The target was a phosphate transport regulator from unclassified Acidobacteriota, possibly a single domain of that protein.

Target sequence: MADEIQKAAGLLEQLLAHEPPDLAFVDHIKDAEHRCDALTHDTIQRLHRTFVTPFDREDLYALATSLDDVMDAIDHAAALVRMYMLQRVRPGARELAHTVSAASDRLHAALDALAHKKPVHPHAVEINRLENEADRLYQEVVQTLFATETDPITILKWKDMYDVLEVITDRCEDAANVIEGVVVKHG

Starting minibinder sequence: RRSSSSFFSAARRRRRLRMAFVRVLIAWYPDDEDEELASAMAEAVQSGGSRASWERLLRALRRRQ

The predicted pose of the binder on its target:
């Protein structure tokens, strides 16, 4: 009984956890075609049913490029993990990576809130808090790196990794500021 | 092991951000007279936010300045 309840709760949490499907979504071609048709139809009906003023095209382009900067920083971090073959997780690195991951996840939530016409400001505030936390953690892990590591090649690799992780949260904060700017201008 | 391995699924994170932006476009930019933008949005949905579809989408947004 308890094991079945716990298993059902886990499945329910998994079903409720995520709005976009991930790459493990095996029917993505069929689902993409269905979503495309449904989204196109819904867009036309929303135009005819509501008098929603669209965002300025230039503002949407600026938002897209700010998101591209976030994705570029994530790409760079992933490339360093592969290129450096980092095998040992240094003290504090998990905490920094978690904070950076949380900022990226919150940026996704901010965009989702925007798409559903819900307030974005709480998400932008949290992204800013996470960026401040990441900056603090960055300074700590860099200080520890130079205090405890003696191999110059290892120092270089981990310093580069920490730099790129910290840049990701900076770009998330920049994107959040663009989102809030678009909302205020529309306003 | 909640944060580090989830973060380094970088392709998944990028696709999620791209798709979140496409949903913003659908909600806030229903321009059925721009056939290239509509086609680029449809491709982004079909591919789940692939890099190629994203680059096409950016080009379509830029052309209508």
């Amino acid at each position: 009984m308890a094991d079945e309840i716990q298993k059902a709760a886990g499945l329910l949490e998994q079903l409720l956890a995520h709005e976009p499907p991930d790459l493990a979504f095996v029917d993505h071609i069929k689902d993409a075609e269905h979503r495309c048709d449904a989204l196109t139809h819904d867009t036309i009906q929303r135009l005819h049913r509501t008098f929603v003023t669209p965002f300025d095209r230039e503002d949407l382009y600026a938002l897209a490029t700010s998101l591209d900067d976030v994705m570029d920083a994530i790409d760079h971090a992933a490339a360093l993990v592969r290129m450096y073959m980092l095998q040992r997780v240094r003290p504090g690195a998990r905490e920094l990576a978690h904070t950076v991951s949380a900022a990226s996840d919150r940026l996704h939530a901010a965009l989702d809130a925007l798409a559903h016409k819900k307030p974005v400001h709480p998400h932008a505030v949290e992204i800013n808090r996470l960026e401040n936390e990441a900056d603090r953690l960055y300074q700590e892990v860099v200080q520890t790196l130079f205090a405890t590591e003696t191999d110059p090649i290892t120092i270089l690799k981990w310093k580069d990794m920490y730099d790129v992780l910290e840049v990701i949260t900076d770009r998330c904060e920049d994107a959040a500021n663009v989102i809030e700017g678009v909302v205020v201008k529309h306003g | 092991r909640r944060s580090s391995s989830s973060f380094f699924s970088a392709a998944r994170r990028r696709r999620r951000l791209r798709m979140a932006f496409v949903r913003v476009l659908i909600a806030w930019y229903p321009d059925d007279e721009d056939e290239e933008l509509a086609s680029a949005m449809a491709e982004a949905v079909q591919s789940g936010g692939s890099r190629a579809s994203w680059e096409r989408l950016l080009r379509a947004l830029r052309r209508r300045q």

All structures and binding effects described here were predicted by computation, and none was measured in an experiment.

## Design 1: R13V and W54K

With the mutations R13V and W54K, the binder was predicted to bind much worse than the starting design, the initial incumbent. Binder R13 had lain against target S101, hydrogen-bonded to it and formed a salt bridge with D105. Binder W54 had covered target A64 and M71 and hydrogen-bonded to D68. Valine has no polar group to replace the arginine's, and lysine lacks tryptophan's broad ring, so either loss could have mattered. The variant could not be placed reliably on the target.

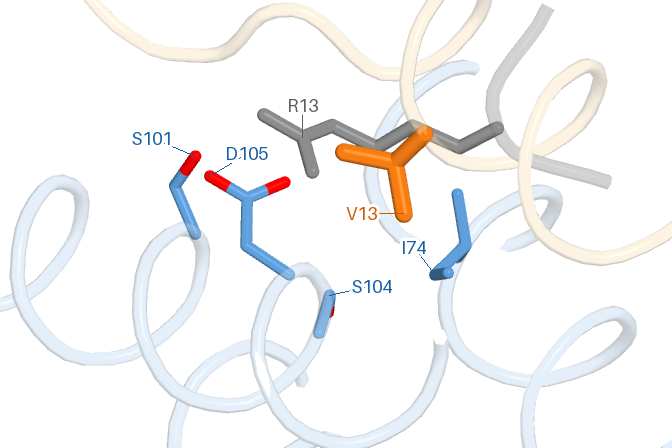
R13V beside target I74, S101, S104 and D105, with the old side chain in gray, the new one in orange and target residues in blue. Throughout, dashed lines are the polar contacts of just the one model drawn; the text goes by what most predictions agree on, which may be fewer bonds.

## Design 2: W28I and D34E

Combining W28I with D34E was expected to hurt binding severely. W28, on the binder's second helix, had nestled among target V52, F55, K117 and H186, with hydrogen bonds to the backbones of F55 and L114. Isoleucine is hydrophobic too, but it is much smaller and has no side-chain hydrogen-bond donor. In a binder loop, D34E kept the charge that paired with target R57 while lengthening its reach. No dependable binding mode emerged, and the loss of tryptophan seemed the likelier cause.

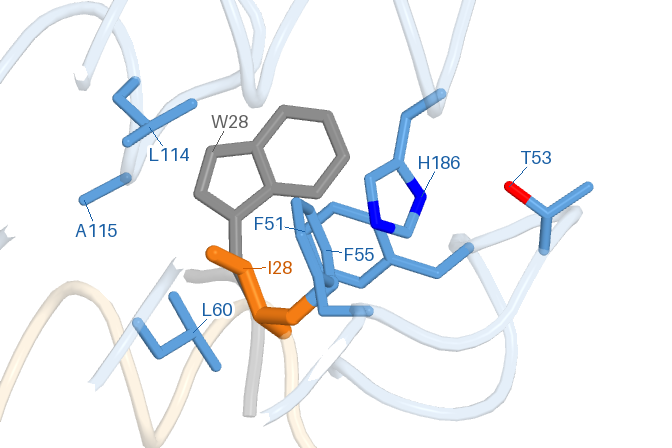
W28I among target F51, T53, F55, L60, L114, A115 and H186.

## Design 3: R2S and L58F

The design carrying R2S and L58F was predicted to bind worse than the incumbent. Binder position 2 had no steady contact before or after. On the binder's fourth helix, L58 had touched target A64, whereas F58 also reached Y61 and T65. However, binder L61 lost its contact with target Y61 and its backbone hydrogen bond to R57. The rigid ring may have gained its contacts at a neighbor's expense.

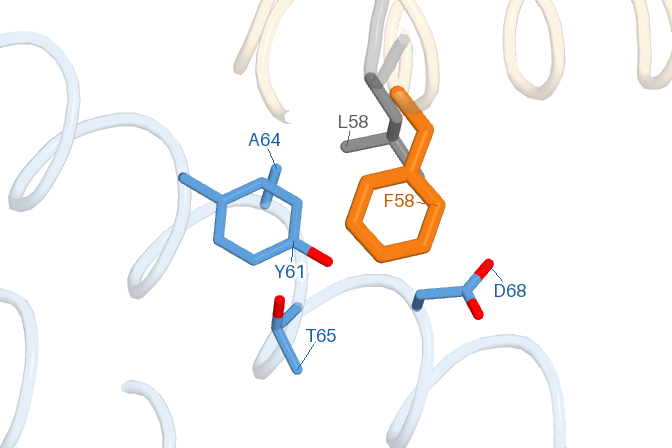
L58F near target Y61, A64, T65 and D68.

## Design 4: F7L and L17D

F7L and L17D together made predicted binding far worse. Binder F7 had rested on target S101, while L17, on the second helix, had sat among target M71, L107 and H108. The model gave no trustworthy complex for the variant. F7L kept a hydrophobic side chain, but L17D introduced a charge into largely nonpolar surroundings. Stripping water from a carboxylate is costly without a good partner, which made L17D the stronger suspect.

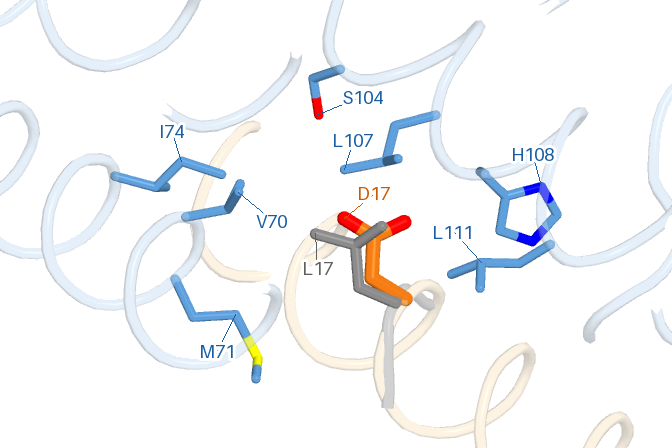
L17D laid onto the incumbent's pose, among target V70, M71, I74, S104, L107, H108 and L111.

## Design 5: R16Y and L58N

Next came R16Y with L58N, a pair expected to hurt binding greatly. Binder R16 had formed a salt bridge with target D105 and had both lain against and hydrogen-bonded to H108. Tyrosine could not supply that positive charge. L58N meanwhile put a polar amide where leucine had met the methyl group of target A64. The variant's position on the target was uncertain, and the two effects could not be separated.

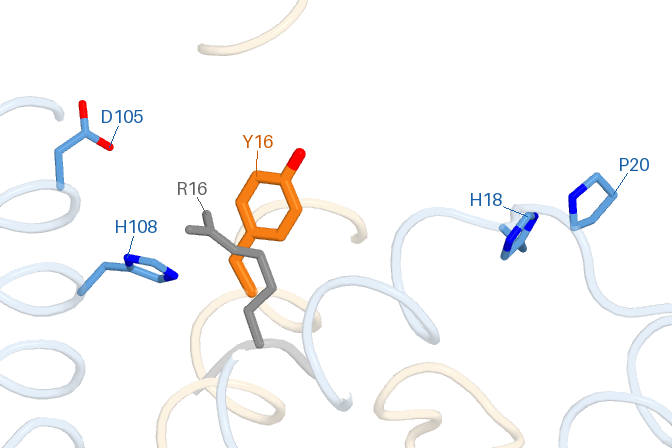
R16Y with target H18, P20, D105 and H108.

## Design 6: L17S and A27G

The binder was predicted to bind far worse with L17S and A27G, and no convincing pose was found. Serine is too small and polar to fill the space that L17 had occupied beside target M71, L107 and H108. Glycine removed the methyl group with which binder A27 had touched target A115, and it also tends to destabilize helices. Both mutations probably thinned the same hydrophobic face.

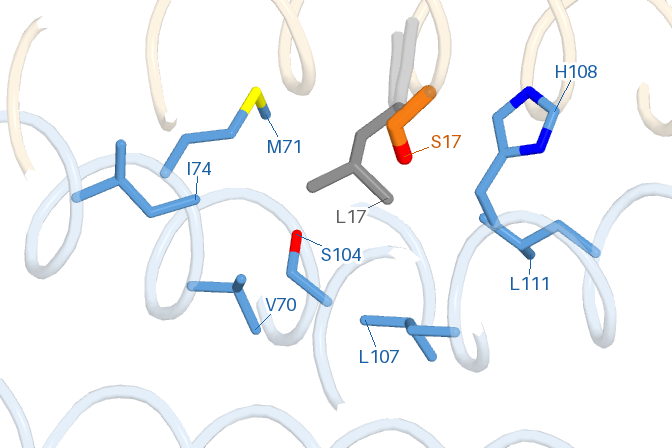
L17S placed on the incumbent's pose, near target V70, M71, I74, S104, L107, H108 and L111.

## Design 7: R15Y and R23S

R15Y and R23S left predicted binding about the same, and the incumbent was retained. Binder position 15 made no steady contact in either form. R23 had formed a salt bridge with target D112, whereas S23 only grazed A115. Elsewhere, binder R13, P30 and D34 gained packing against target I74, L60 and R57, respectively, while binder L61 lost its backbone hydrogen bond to R57. The salt bridge therefore appeared dispensable, although these other adjustments may have offset its loss.

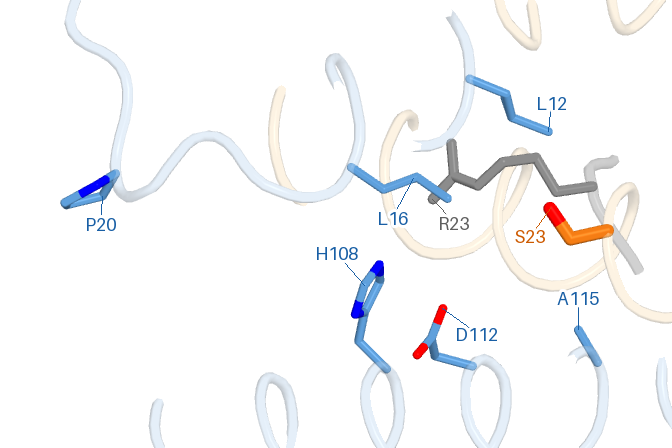
R23S with target L12, L16, P20, H108, D112 and A115.

## Design 8: W28V and R62I

Introducing W28V and R62I was expected to hurt binding badly. Valine could hardly span the space between target F55, K117 and H186, or replace the hydrogen bond from binder W28 to the backbone of L114. R62I shortened a binder side chain that had lain against target Y61. As in design 2, no reliable complex was obtained. The repetition suggested a need for the large ring at position 28, though a second mutation was present each time.

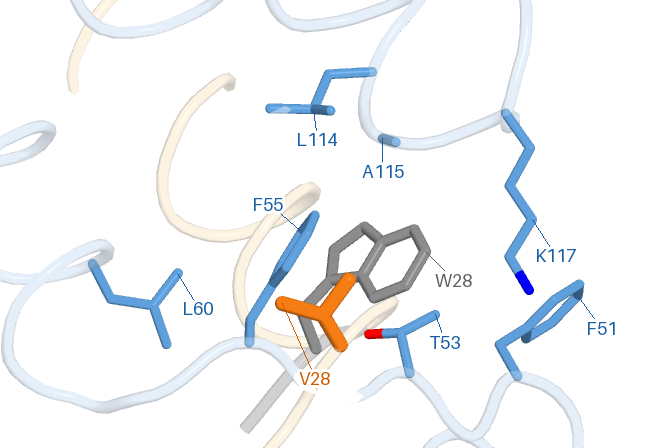
W28V surrounded by target F51, T53, F55, L60, L114, A115 and K117.

## Design 9: R14G and L58M

With R14G and L58M, the design was predicted to bind much better, and it became the incumbent. Binder R14 had lain against target M71 and D75 and formed a salt bridge with the latter; G14 merely brushed M71. M58 extended leucine's contact with target A64 to Y61, T65 and D68.

Unlike F58, it did so without costing binder L61 its contacts. A flexible, unbranched side chain may follow this helical surface better than a rigid ring. That made L58M a plausible source of the gain, but removing the bulky arginine could also have helped.

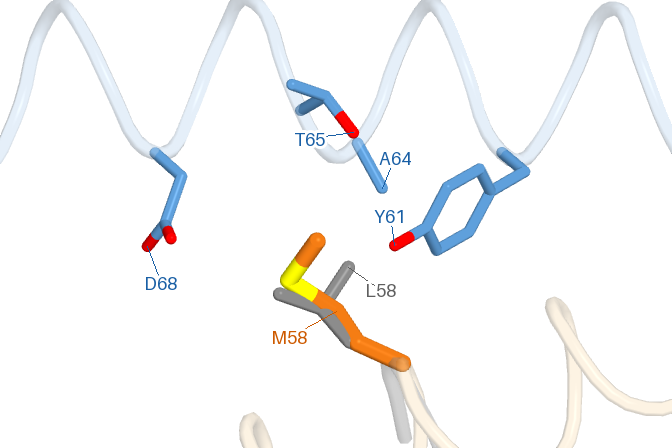
L58M alongside target Y61, A64, T65 and D68.

## Design 10: L17D and R51F

On the new incumbent, L17D and R51F were expected to hurt binding heavily. Aspartate again replaced the leucine that met target M71, L107 and H108. Binder R51, on the fourth helix, formed a salt bridge with target D75 in this incumbent, which phenylalanine could not maintain. The variant had no credible placement, consistent with design 4, although the lost charge pair may have contributed.

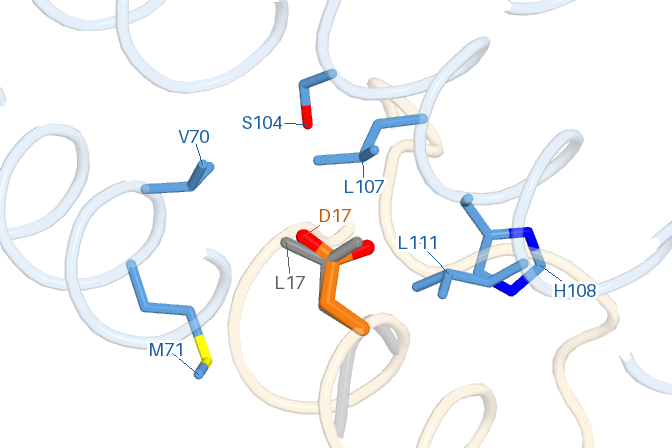
L17D overlaid on the incumbent's pose, with target V70, M71, S104, L107, H108 and L111.

## Design 11: S3I and D34L

Predicted binding was much worse after S3I and D34L. Binder S3 had lacked a steady contact, and I3 reached target W158. L34 still touched target R57 but could not form aspartate's salt bridge. The pose shifted: binder W54 and L61 gained contacts with target L67 and L60, respectively, while binder W28 lost H186. The added nonpolar contacts apparently failed to compensate for the lost charge pair or the altered seating.

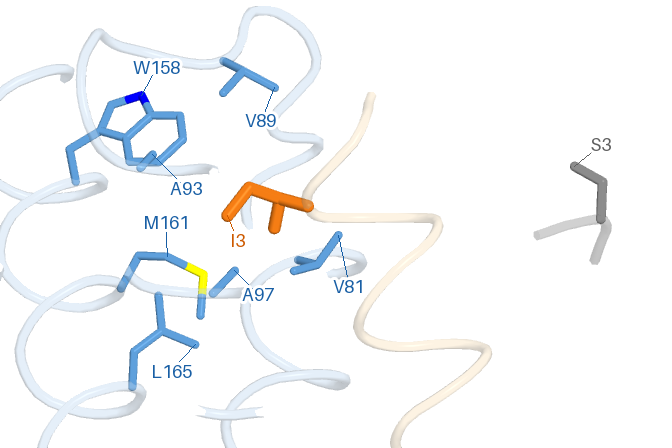
S3I with the old binder laid onto the new pose, near target V81, V89, A93, A97, W158, M161 and L165.

## Design 12: L37V and A60R

The variant with L37V and A60R was predicted to bind far worse than the incumbent. Binder position 37 made only glancing contact with target R57 before and after, and position 60 kept its backbone hydrogen bond to that residue. Binder F8 and A10 even gained contacts with target L165 and D75, respectively. The contacts did not explain the decline, although repulsion between the new arginine and target R57 was one possibility.

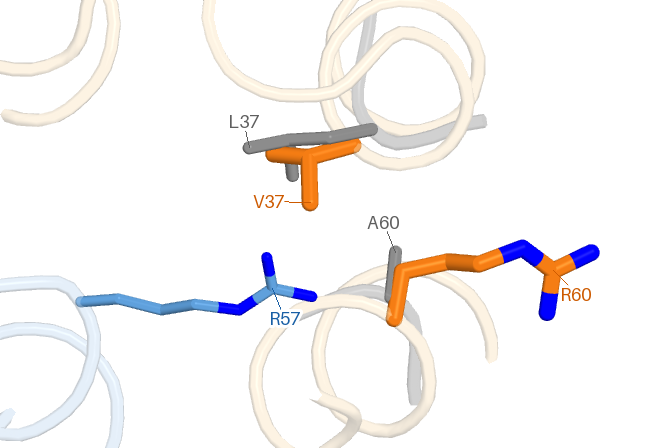
A60R and L37V near target R57.

## Design 13: L17G and R18P

L17G paired with R18P was expected to hurt binding sharply, and the model could not settle on a pose. Glycine removed the side chain that had engaged target M71, L107 and H108. Proline replaced binder R18, another contact with M71, and cannot donate the backbone hydrogen bond that a helix needs. Adjacent glycine and proline may thus have disrupted the second helix as well as its contacts.

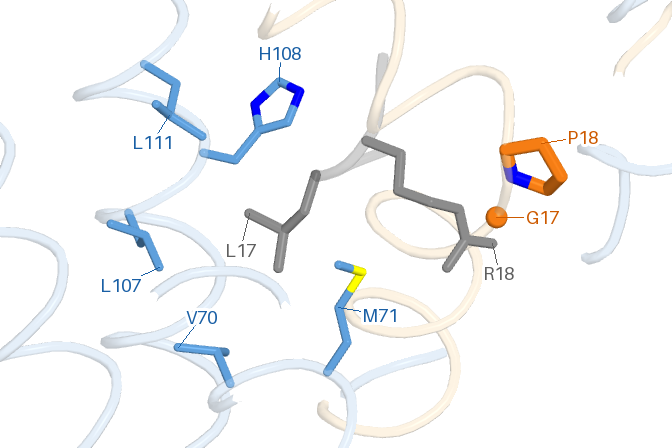
L17G and R18P laid onto the incumbent's pose, beside target V70, M71, L107, H108 and L111.

## Design 14: G14I and R23E

Adding G14I and R23E was expected to help binding, and this design replaced the incumbent. Where binder G14 had only skimmed target M71, I14 fitted against M71, I74 and D75. Binder R23 had by then only light contact with target H108, D112 and A115, and E23 placed a negative charge near the likewise negative D112. The pose also shifted. The new hydrophobic packing probably outweighed that unfavorable pairing, so the result was no evidence that glutamate itself helped.

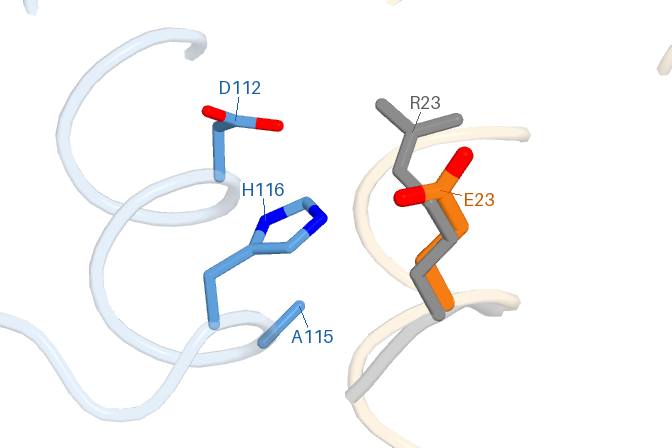
R23E near target D112, A115 and H116, with the old binder laid onto the new pose.

## Design 15: R1F and L25I

With R1F and L25I, the binder was predicted to bind worse. Binder R1 had made no steady contact, whereas F1 reached target L86 and Q87. I25 kept leucine's contact with target L60. The pose moved, adding a hydrogen bond from binder R13 to target S104 and contacts from binder Y29 and L61 to target D56 and L60, respectively. These gains left the decline unexplained and showed that extra contacts need not improve a prediction.

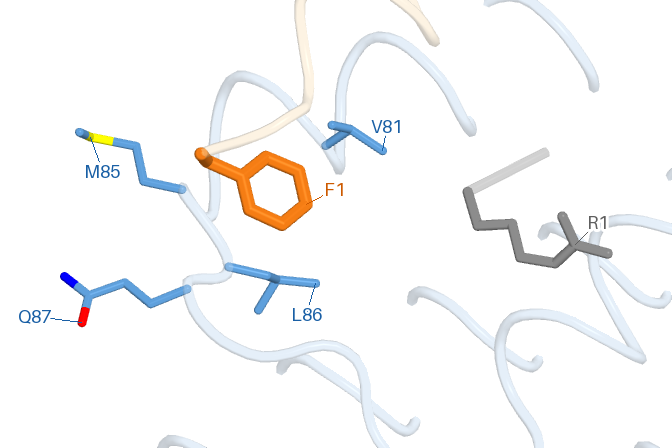
R1F beside target V81, M85, L86 and Q87, with the old binder laid onto the new pose.

## Design 16: R13N and E43R

R13N and E43R were together expected to hurt binding. Binder R13 had hydrogen-bonded to the backbone of target S101 and formed a salt bridge with D105. The shorter, neutral N13 came only into faint contact with S104 and D105, and the pose shifted. Binder position 43 had no steady contact either way. Together with design 1, this suggested that both the reach and the charge of arginine mattered at position 13.

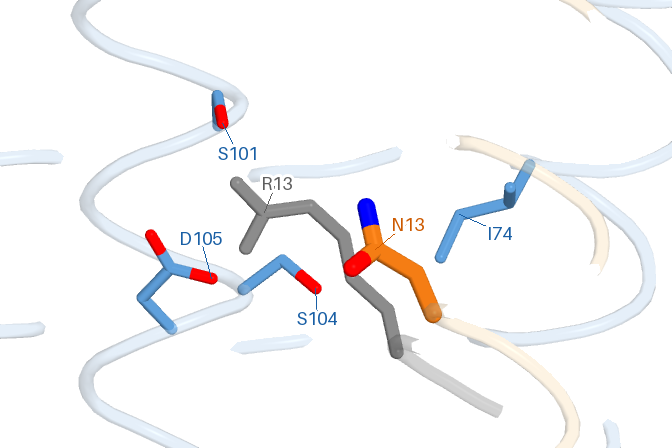
R13N with target I74, S101, S104 and D105.

## Design 17: L17K and E43K

The combination of L17K and E43K was predicted to bind much worse, with no reliable binding mode. Binder E43 had made no steady contact, so L17K was the more likely cause. Despite its long hydrocarbon stem, lysine would bring a charge into the site lined by target M71, L107 and H108. Designs with aspartate, serine, glycine and lysine here all fared poorly, suggesting a need for uncharged, nonpolar bulk.

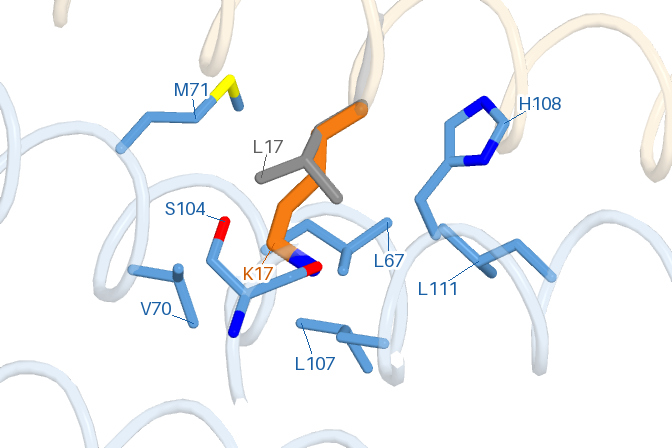
L17K superimposed on the incumbent's pose, among target L67, V70, M71, S104, L107, H108 and L111.

## The resulting binder

Design 14 was the best overall. It differed from the start by R14I, R23E and L58M, had a confidently modelled interface and was predicted to bind much better.

Final sequence: RRSSSSFFSAARRIRRLRMAFVEVLIAWYPDDEDEELASAMAEAVQSGGSRASWERLMRALRRRQ

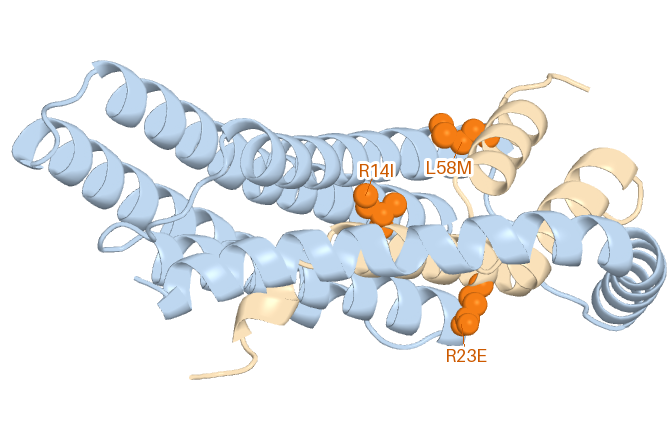
The whole final complex, with the target in pale blue, the binder in pale orange and side chains that differ from the start as orange spheres.

The predictions favored a hydrophobic face on the binder's second helix. L17 met target M71, L107 and H108, I14 extended that patch to I74, and the large ring of W28 sat by F55, K117 and H186. Binder A20, F21, V24 and L25 filled in against target L60, L63, A64, L67, L111 and L114, though most of these positions went untested. On the fourth helix, the favored design had aromatic W54 over target A64 and M71, and flexible M58 along Y61, A64, T65 and D68.

Around this core, the predictions favored long, positive side chains at binder positions 13 and 16, facing target D105, and aspartate at 34, facing R57. Position 23 appeared tolerant. They argued against charged or small residues at 17, smaller side chains at 28, phenylalanine or asparagine at 58, proline within the second helix, and reliance on new hydrophobic contacts near the N-terminus. Because mutations always came in pairs, each of these preferences remained an inference.